Designing a minibinder for a lysophospholipase L1-like esterase

The starting design is a helical minibinder of 67 residues that lies across a loop-rich surface of its target, a lysophospholipase L1-like esterase from Marinifilaceae. Every structure and binding outcome here comes from computer prediction, not measurement.

Target sequence: MGFNPWLTIAIMKIAFLGDSLTYAGRWDDFFPNHEVYNHGVPGEKSNDILMRLPAVLDQKNDLIFLMMGVNDLGDGIESSVIIENFSKLILKVKNETGSKLVIQSLLPVNFEMFPSNVFDSVKIRDVNKLLKSLCEEENITFVDLYPSFSTYSNELMREYTYDGLHLNDAGYKVWKNCLQSEDLI

Starting binder sequence: MTAIEQMLAEAKEELSGADFAEFKEIYSTYDRTFPSGTAETEEAERKLSEFAERNKETYIRLAKIAA

Folding the sequences together gives this model.
Amino acid sequence: MGFNPWLTIAIMKIAFLGDSLTYAGRWDDFFPNHEVYNHGVPGEKSNDILMRLPAVLDQKNDLIFLMMGVNDLGDGIESSVIIENFSKLILKVKNETGSKLVIQSLLPVNFEMFPSNVFDSVKIRDVNKLLKSLCEEENITFVDLYPSFSTYSNELMREYTYDGLHLNDAGYKVWKNCLQSEDLI
Amino acid sequence: MTAIEQMLAEAKEELSGADFAEFKEIYSTYDRTFPSGTAETEEAERKLSEFAERNKETYIRLAKIAA
């Protein structure tokens, strides 16, 4: 069979699942050789994403990139609850689909620009540590985005953000490059 | 009601008329230009940063709603 780059390009359906950070990503522009679906919803926490997961899975994607949990932390939700929701999501994906699931770490936040009385860099890093362990245990691909965005002091680099939490265009370019360097897309 | 609609409703209650009109216009531009990056989107991001610096406490509370 002859090589056809358009057939190779068009064969993956890819979902990006998450909150406002996922919502604002230009995933179809970044990966024009694939059928890309943006399932980011501003304001959503892990439980919200878990509740709408069946509709995402009905789309029968080849690949799902997930990021969630910063809004949970912003509401004071315990890391154990966040991790349990990841465990439930992993189980549903494994039992109900053939999709490859890629779990992405939480990003740092710049707490000078985006102060919080509820969470800090320690809590973000604790969730990321637990996520890495969960993914290893469950044989799920984990992408650690955190070091590519963080200063030495565990703050989101100012050049990647306009408010300390949300990424600007430069920040999204870093995210794109991380995913490409993992050979996942 | 979407999280962005909720954020704008709360912004209307918390901001002066002029500040609310500014915030609403910036966010409308930002949301309308999704999912493609443009000079218009970059300008909206710059304006959000400037607005956030001027209105830090209020901005942080509003931004959390639609985060």
């Amino acid at each position: 069979m002859g090589f056809n780059p358009w057939l190779t390009i068009a064969i993956m359906k890819i979902a990006f699942l998450g909150d406002s950070l996922t919502y604002a990503g230009r995933w179809d522009d970044f990966f024009p050789n694939h059928e890309v679906y943006n399932h980011g919803v501003p304001g959503e926490k892990s439980n919200d994403i878990l509740m709408r997961l069946p509709a995402v899975l009905d789309q029968k994607n080849d690949l799902i990139f997930l990021m969630m949990g910063v809004n949970d932390l912003g509401d004071g939700i315990e890391s154990s609850v966040i991790i349990e929701n990841f465990s439930k999501l992993i189980l549903k994906v494994k039992n109900e689909t053939g999709s490859k699931l890629v779990i992405q770490s939480l990003l740092p936040v710049n707490f000078e620009m985006f102060p919080s009385n509820v969470f800090d860099s320690v809590k973000i890093r604790d969730v990321n540590k637990l996520l890495k362990s969960l993914c290893e245990e469950e044989n799920i691909t984990f992408v650690d985005l955190y070091p590519s965005f963080s200063t030495y002091s565990n703050e989101l680099m100012r050049e990647y953000t306009y408010d300390g939490l949300h990424l600007n265009d430069a920040g999204y370019k870093v995210w794109k490059n991380c995913l490409q360097s993992e050979d996942l897309i | 009601m979407t999280a962005i609609e909720q954020m704008l409703a709360e912004a209307k209650e918390e901001l002066s008329g002029a500040d609310f009109a500014e915030f609403k216009e910036i966010y409308s531009t930002y949301d309308r230009t999704f999912p493609s990056g443009t000079a218009e989107t970059e300008e909206a991001e710059r304006k959000l940063s400037e607005f956030a610096e001027r209105n830090k406490e209020t901005y942080i509370r509003l931004a959390k709603i639609a985060a």

The binder's helix 1 rests on target Pro42, helix 2 meets target Tyr23, Ala24 and Arg26, and helix 3 leans against target Tyr162. Helix 4 covers target Phe114 and Pro115, and just beyond it the backbone of the terminal Ala67 hydrogen-bonds to target Ser20, Gly43 and Asn71. This design is the first baseline, and a mutant replaces the baseline only by ranking better.

Q: What does I60F do in helix 4?

A: It ranks far worse and is dropped. Like isoleucine, the phenylalanine touches target Phe114 and Pro115. However, binder Lys56 loses its hydrogen bond to target Met113, and binder Lys64 leaves Phe114 for target Gly74 and Asp75. The bulky ring may disturb its neighbours' fit.

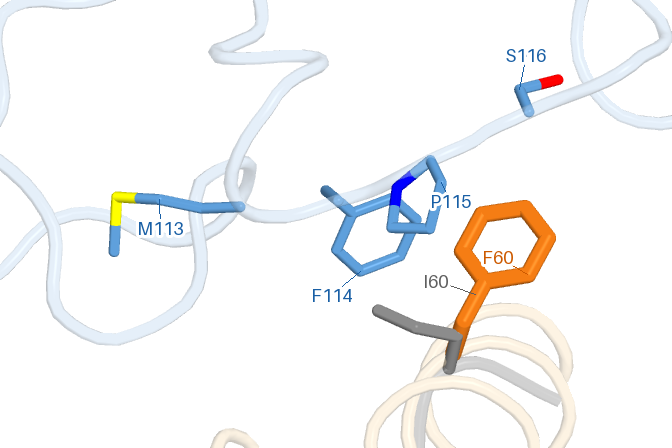
I60F beside target Phe114 and Pro115, with the old side chain gray, the new one orange and target residues blue. Here and below, any dashes link polar atoms that lie close in one sampled model; the text goes by what most predictions agree on, which may be fewer bonds.

Q: What happens with I60S, paired with F20Y in helix 2?

A: Predicted binding is stronger, and both substitutions enter the baseline. Binder Ser60 touches target Phe114 and hydrogen-bonds to the backbone of target Pro115, while binder Tyr59 gains contact with Phe114. Binder Tyr20, like its predecessor, has no lasting target contact. The small hydroxyl side chain is a plausible explanation, but its effect is not isolated.

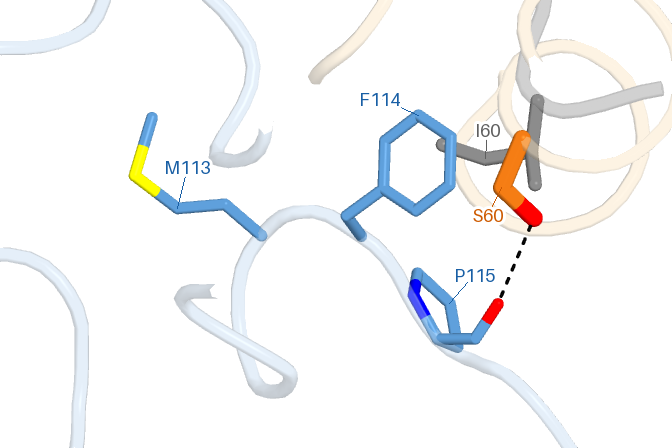
I60S beside target Met113, Phe114 and Pro115.

Q: How do E45S in helix 3 and K56L in helix 4 fare?

A: The pair ranks far worse and is discarded. In the baseline, binder Glu45 lies against target Tyr162, while binder Lys56 touches target Pro115 and hydrogen-bonds to the backbone of target Glu112. Serine has less reach and leucine cannot make that bond, but the mutant has no reliable placement to reveal which matters.

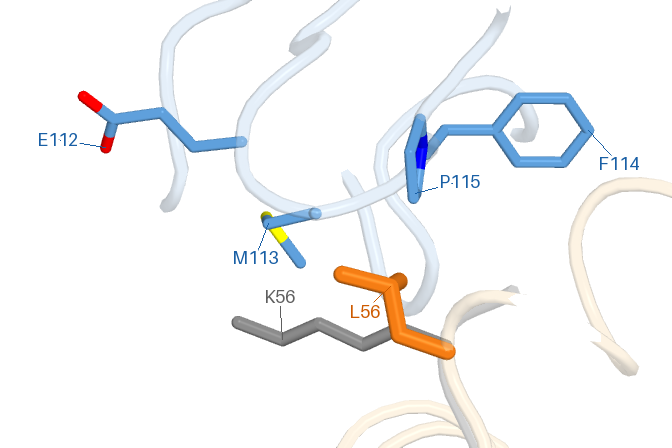
K56L, overlaid on the baseline's pose, near target Glu112 and Pro115.

Q: What about E45H with A66I, at the end of helix 4?

A: Predicted binding is much weaker, so the baseline stays. Binder His45 still meets target Tyr162. Binder Ala66 only grazes target Ser20, Pro42 and Gly43; with isoleucine there, its backbone bonds to Ser20, but binder Ile4 loses Pro42. Added bulk may shift the binder.

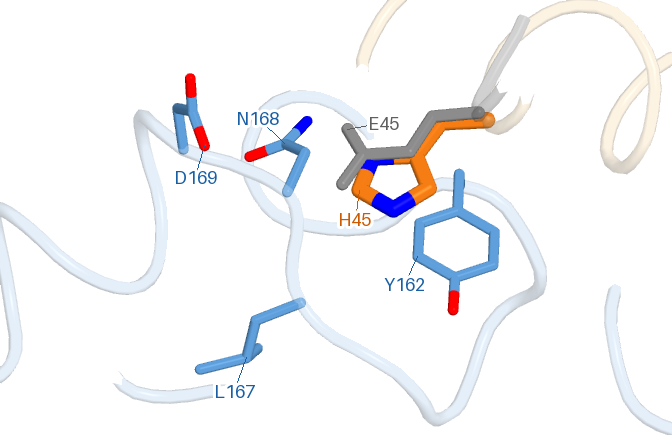
E45H near target Tyr162, Asn168 and Asp169.

Q: What follows from F34G in helix 2 and L48E in helix 3?

A: This mutant ranks far worse and is set aside. Its position on the target is uncertain. It removes the ring lying on target Tyr23 and Ala24, and puts a charge where leucine meets target Tyr162. Lost hydrophobic packing, or a helix loosened by glycine, could be responsible.

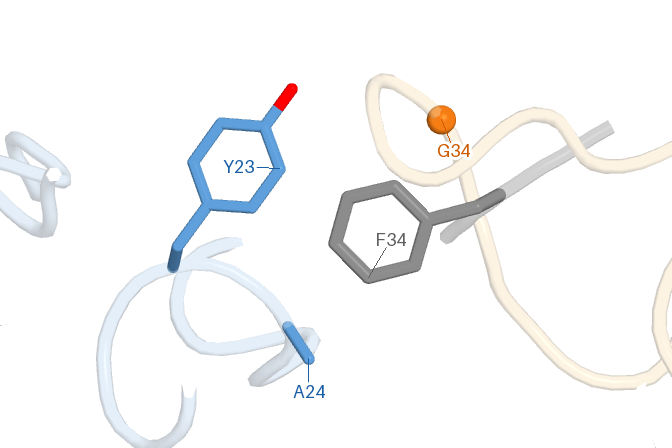
F34G, overlaid on the baseline's pose, near target Tyr23 and Ala24.

Q: What does A66L do alone?

A: It makes predicted binding much weaker and is not kept. As with isoleucine, a backbone bond to target Ser20 appears and binder Ile4 leaves target Pro42. Binder Ala67 also loses its bond to target Gly43, and new helix 2 contacts with target Arg26 do not compensate. Position 66 seems to have little room.

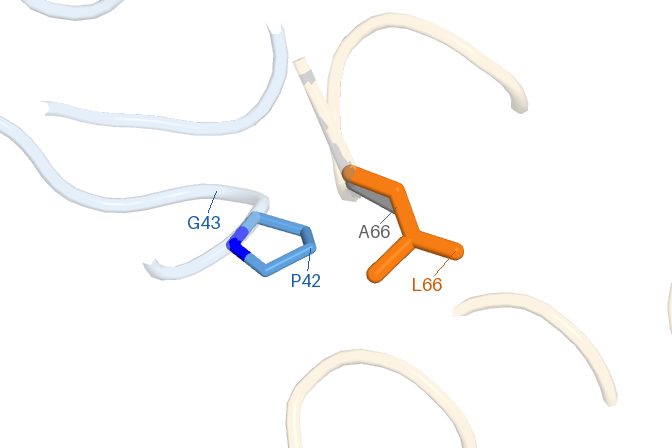
A66L beside target Pro42 and Gly43.

Q: How does P35Q in helix 2 compare?

A: It ranks better and becomes the baseline. The proline rests on target Arg26, whereas glutamine only brushes target Arg26 and Asp29. Meanwhile the backbone of binder Phe34 gains a hydrogen bond to Arg26, and binder Glu42 is no longer near the like charge of target Asp169. Removing proline may let the helix settle more comfortably.

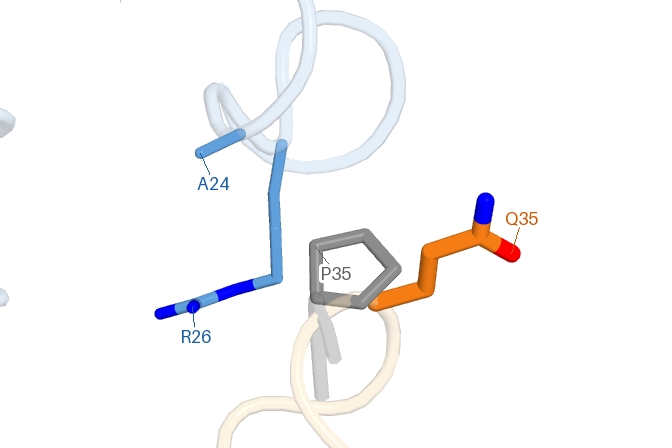
P35Q near target Ala24 and Arg26.

Q: What if Q35A and S60V are combined?

A: The ranking is about the same, and neither is kept. Binder Ala35 remains at the margin, and binder Val60 touches target Phe114 without serine's bond to target Pro115. Other contacts shift both ways, perhaps cancelling out: binder Asp31 gains a bond to target Tyr23, for example, while binder Tyr59 loses Phe114.

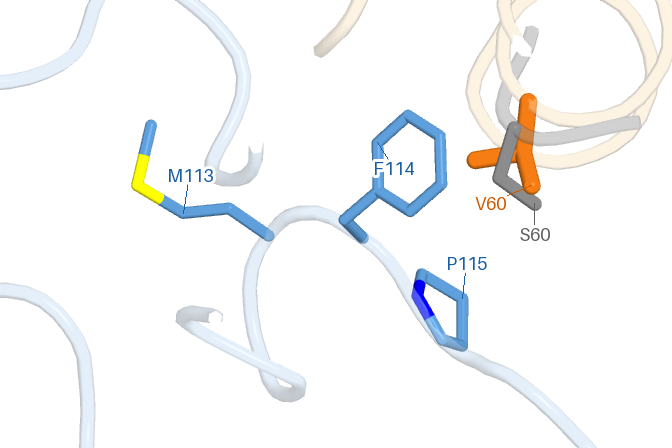
S60V beside target Met113, Phe114 and Pro115.

Q: What comes of F34V together with K64Q in helix 4?

A: Predicted binding is stronger, and both carry forward. Binder Gln64 gives up lysine's salt bridge to target Asp75 and hydrogen bond to target Gly74. Its amide, both a donor and an acceptor, bonds instead to the target's Val70 backbone and Asn71, and the residue lies against Gly74 and Phe114. Binder Val34 keeps only target Ala24, but binder Asp31 and Gln35 gain hydrogen bonds to target Tyr23, as does binder Tyr30 to target Tyr162. The smaller valine may let helix 2 move closer, though neither substitution can claim the gain alone.

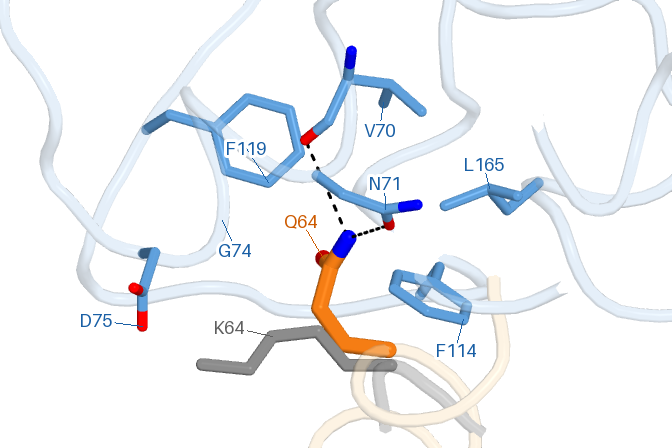
K64Q among target Val70, Asn71, Gly74, Asp75 and Phe114.

Q: What is the effect of I65S in helix 4?

A: Predicted binding hardly changes, and the baseline stands. Either side chain only skims target Gly43, which may explain the tolerance, although binder Ala67 loses contact with target Leu165.

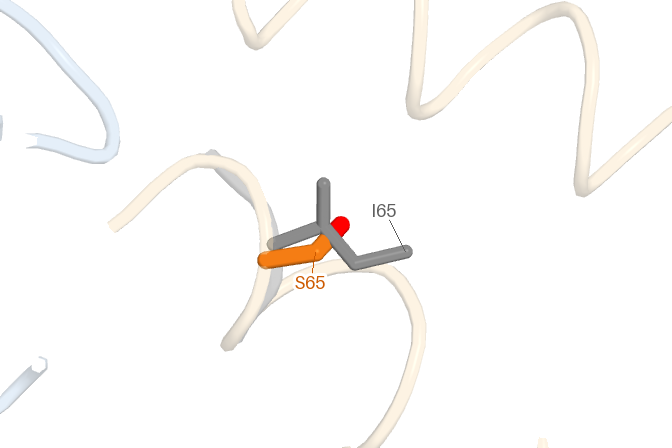
I65S, with no target residue close enough to draw.

Q: How does S36E in helix 2 fare with K56N?

A: The mutant ranks about level and is not adopted. Binder position 36 stays at the fringe of target Arg26. Binder Asn56 keeps target Pro115 but lacks lysine's bond to target Glu112, suggesting that this bond is dispensable.

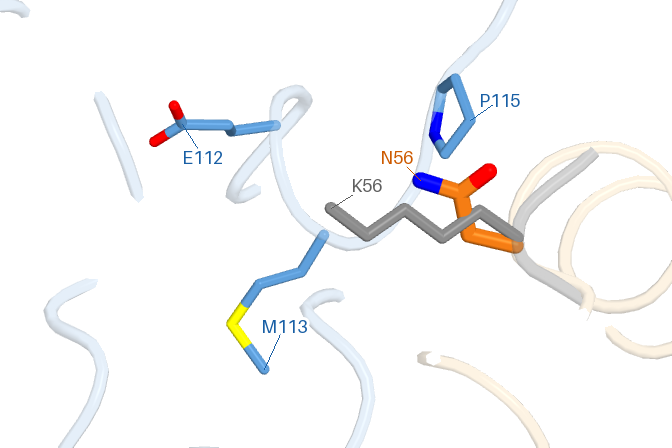
K56N near target Glu112, Met113 and Pro115.

Q: What do the loop substitutions G37A and A67E do?

A: They rank far worse and are rejected. No dependable bound arrangement emerges. In the baseline, binder Gly37 scarcely reaches target Arg26, while binder Ala67 nestles against target Leu165 with its backbone held by hydrogen bonds. A larger, charged residue may not fit there, though losing the flexible glycine could also matter.

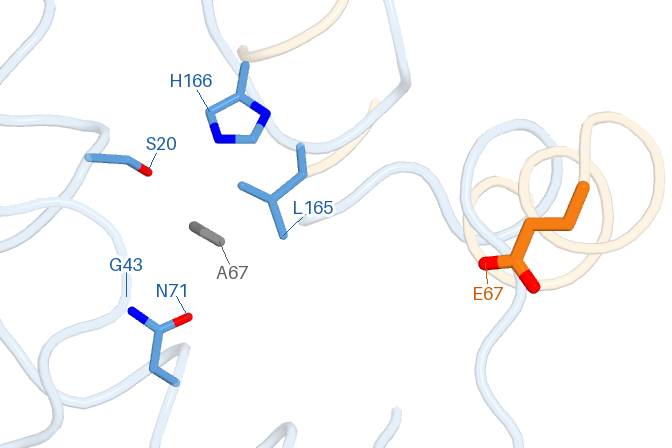
A67E, overlaid on the baseline's pose, among target Ser20, Gly43, Asn71 and Leu165.

Q: Where does K56R rank?

A: It roughly ties with the baseline, so lysine stays. Arginine keeps target Pro115, adds contact with target Met113 and bonds to that residue's backbone in place of Glu112's. This looks like an even trade between long, positive side chains.

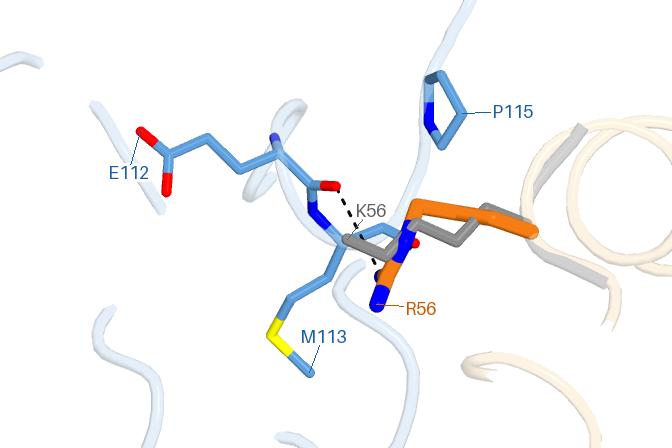
K56R near target Glu112, Met113 and Pro115.

Q: What happens when D31I in helix 2 accompanies E45I?

A: Predicted binding is much the same, and the baseline is retained. Binder Ile31 lies against target Tyr23 and hydrogen-bonds to it through its backbone, replacing aspartate's bond. Binder Ile45 meets target Tyr162 as glutamate does, so the negative charge appears unnecessary there.

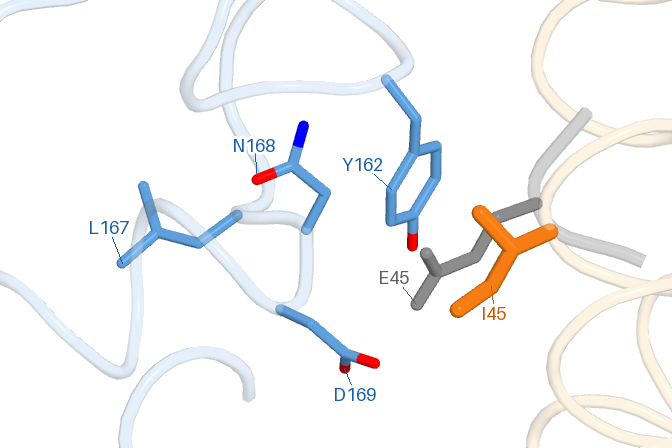
E45I near target Tyr162, Leu167 and Asn168.

Q: How about I4S in helix 1 with A52I in helix 3?

A: Predicted binding is far weaker, and neither is carried forward. The mutant cannot be placed with any certainty. Serine removes the hydrophobic side chain resting on target Pro42, while isoleucine adds bulk where alanine just reaches target Asp163. Either could be the cause.

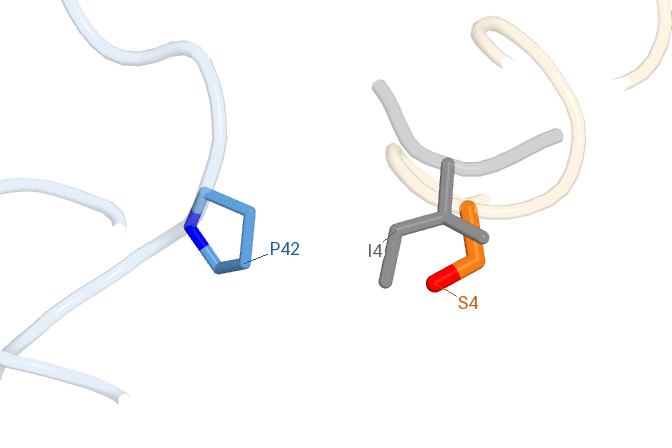
I4S, overlaid on the baseline's pose, beside target Pro42.

Q: What does S36G change?

A: The ranking barely moves, and serine remains. Both residues make only glancing contact with target Arg26, as glutamate does, which suggests a peripheral position.

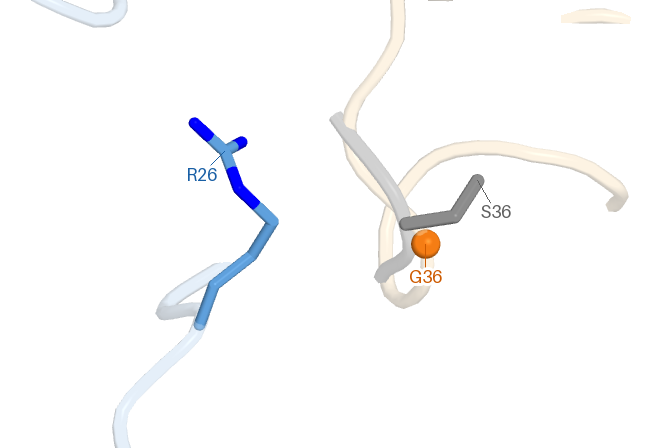
S36G near target Arg26.

The best design overall is the baseline carrying F20Y, F34V, P35Q, I60S and K64Q. It ranks far better than the start, and its interface is predicted with confidence.

Final binder sequence: MTAIEQMLAEAKEELSGADYAEFKEIYSTYDRTVQSGTAETEEAERKLSEFAERNKETYSRLAQIAA

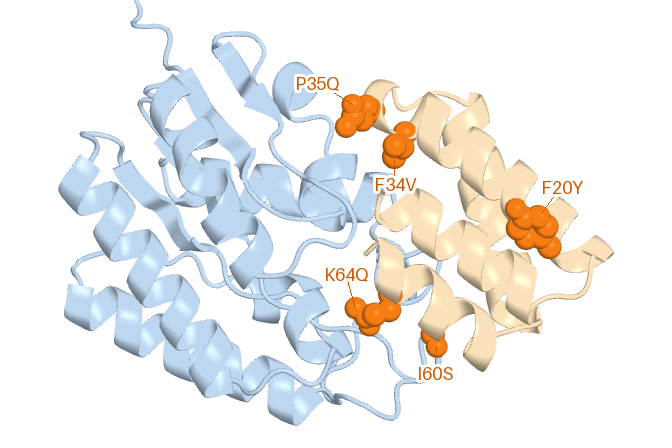
The final complex, with the target pale blue, the binder pale orange and side chains that differ from the start as orange spheres.

For this target, the predictions favor a binder whose helix 4 covers target Phe114 and Pro115, with a small residue such as serine at 60, Tyr59 bonding to target Asp163, and glutamine at 64 reaching target Val70 and Asn71. They favor alanine at 66 and 67, where the binder's backbone bonds to the target. Elsewhere, hydrophobic Ile4 covers target Pro42, and binder Tyr30, Glu45, Leu48 and Ser49 gather around target Tyr162. Near target Tyr23 and Ala24, the preference is for a modest hydrophobic residue at 34 and glutamine over proline at 35. Binder positions 36 and 65 appear tolerant, and 56 accepts other polar residues.

The predictions argue against a large ring at 60 and bulk at 66. On the less certain evidence of paired substitutions, they also discourage glutamate at 48 or 67 and cutting the side chains at 4, 34 or 45 down to serine or glycine.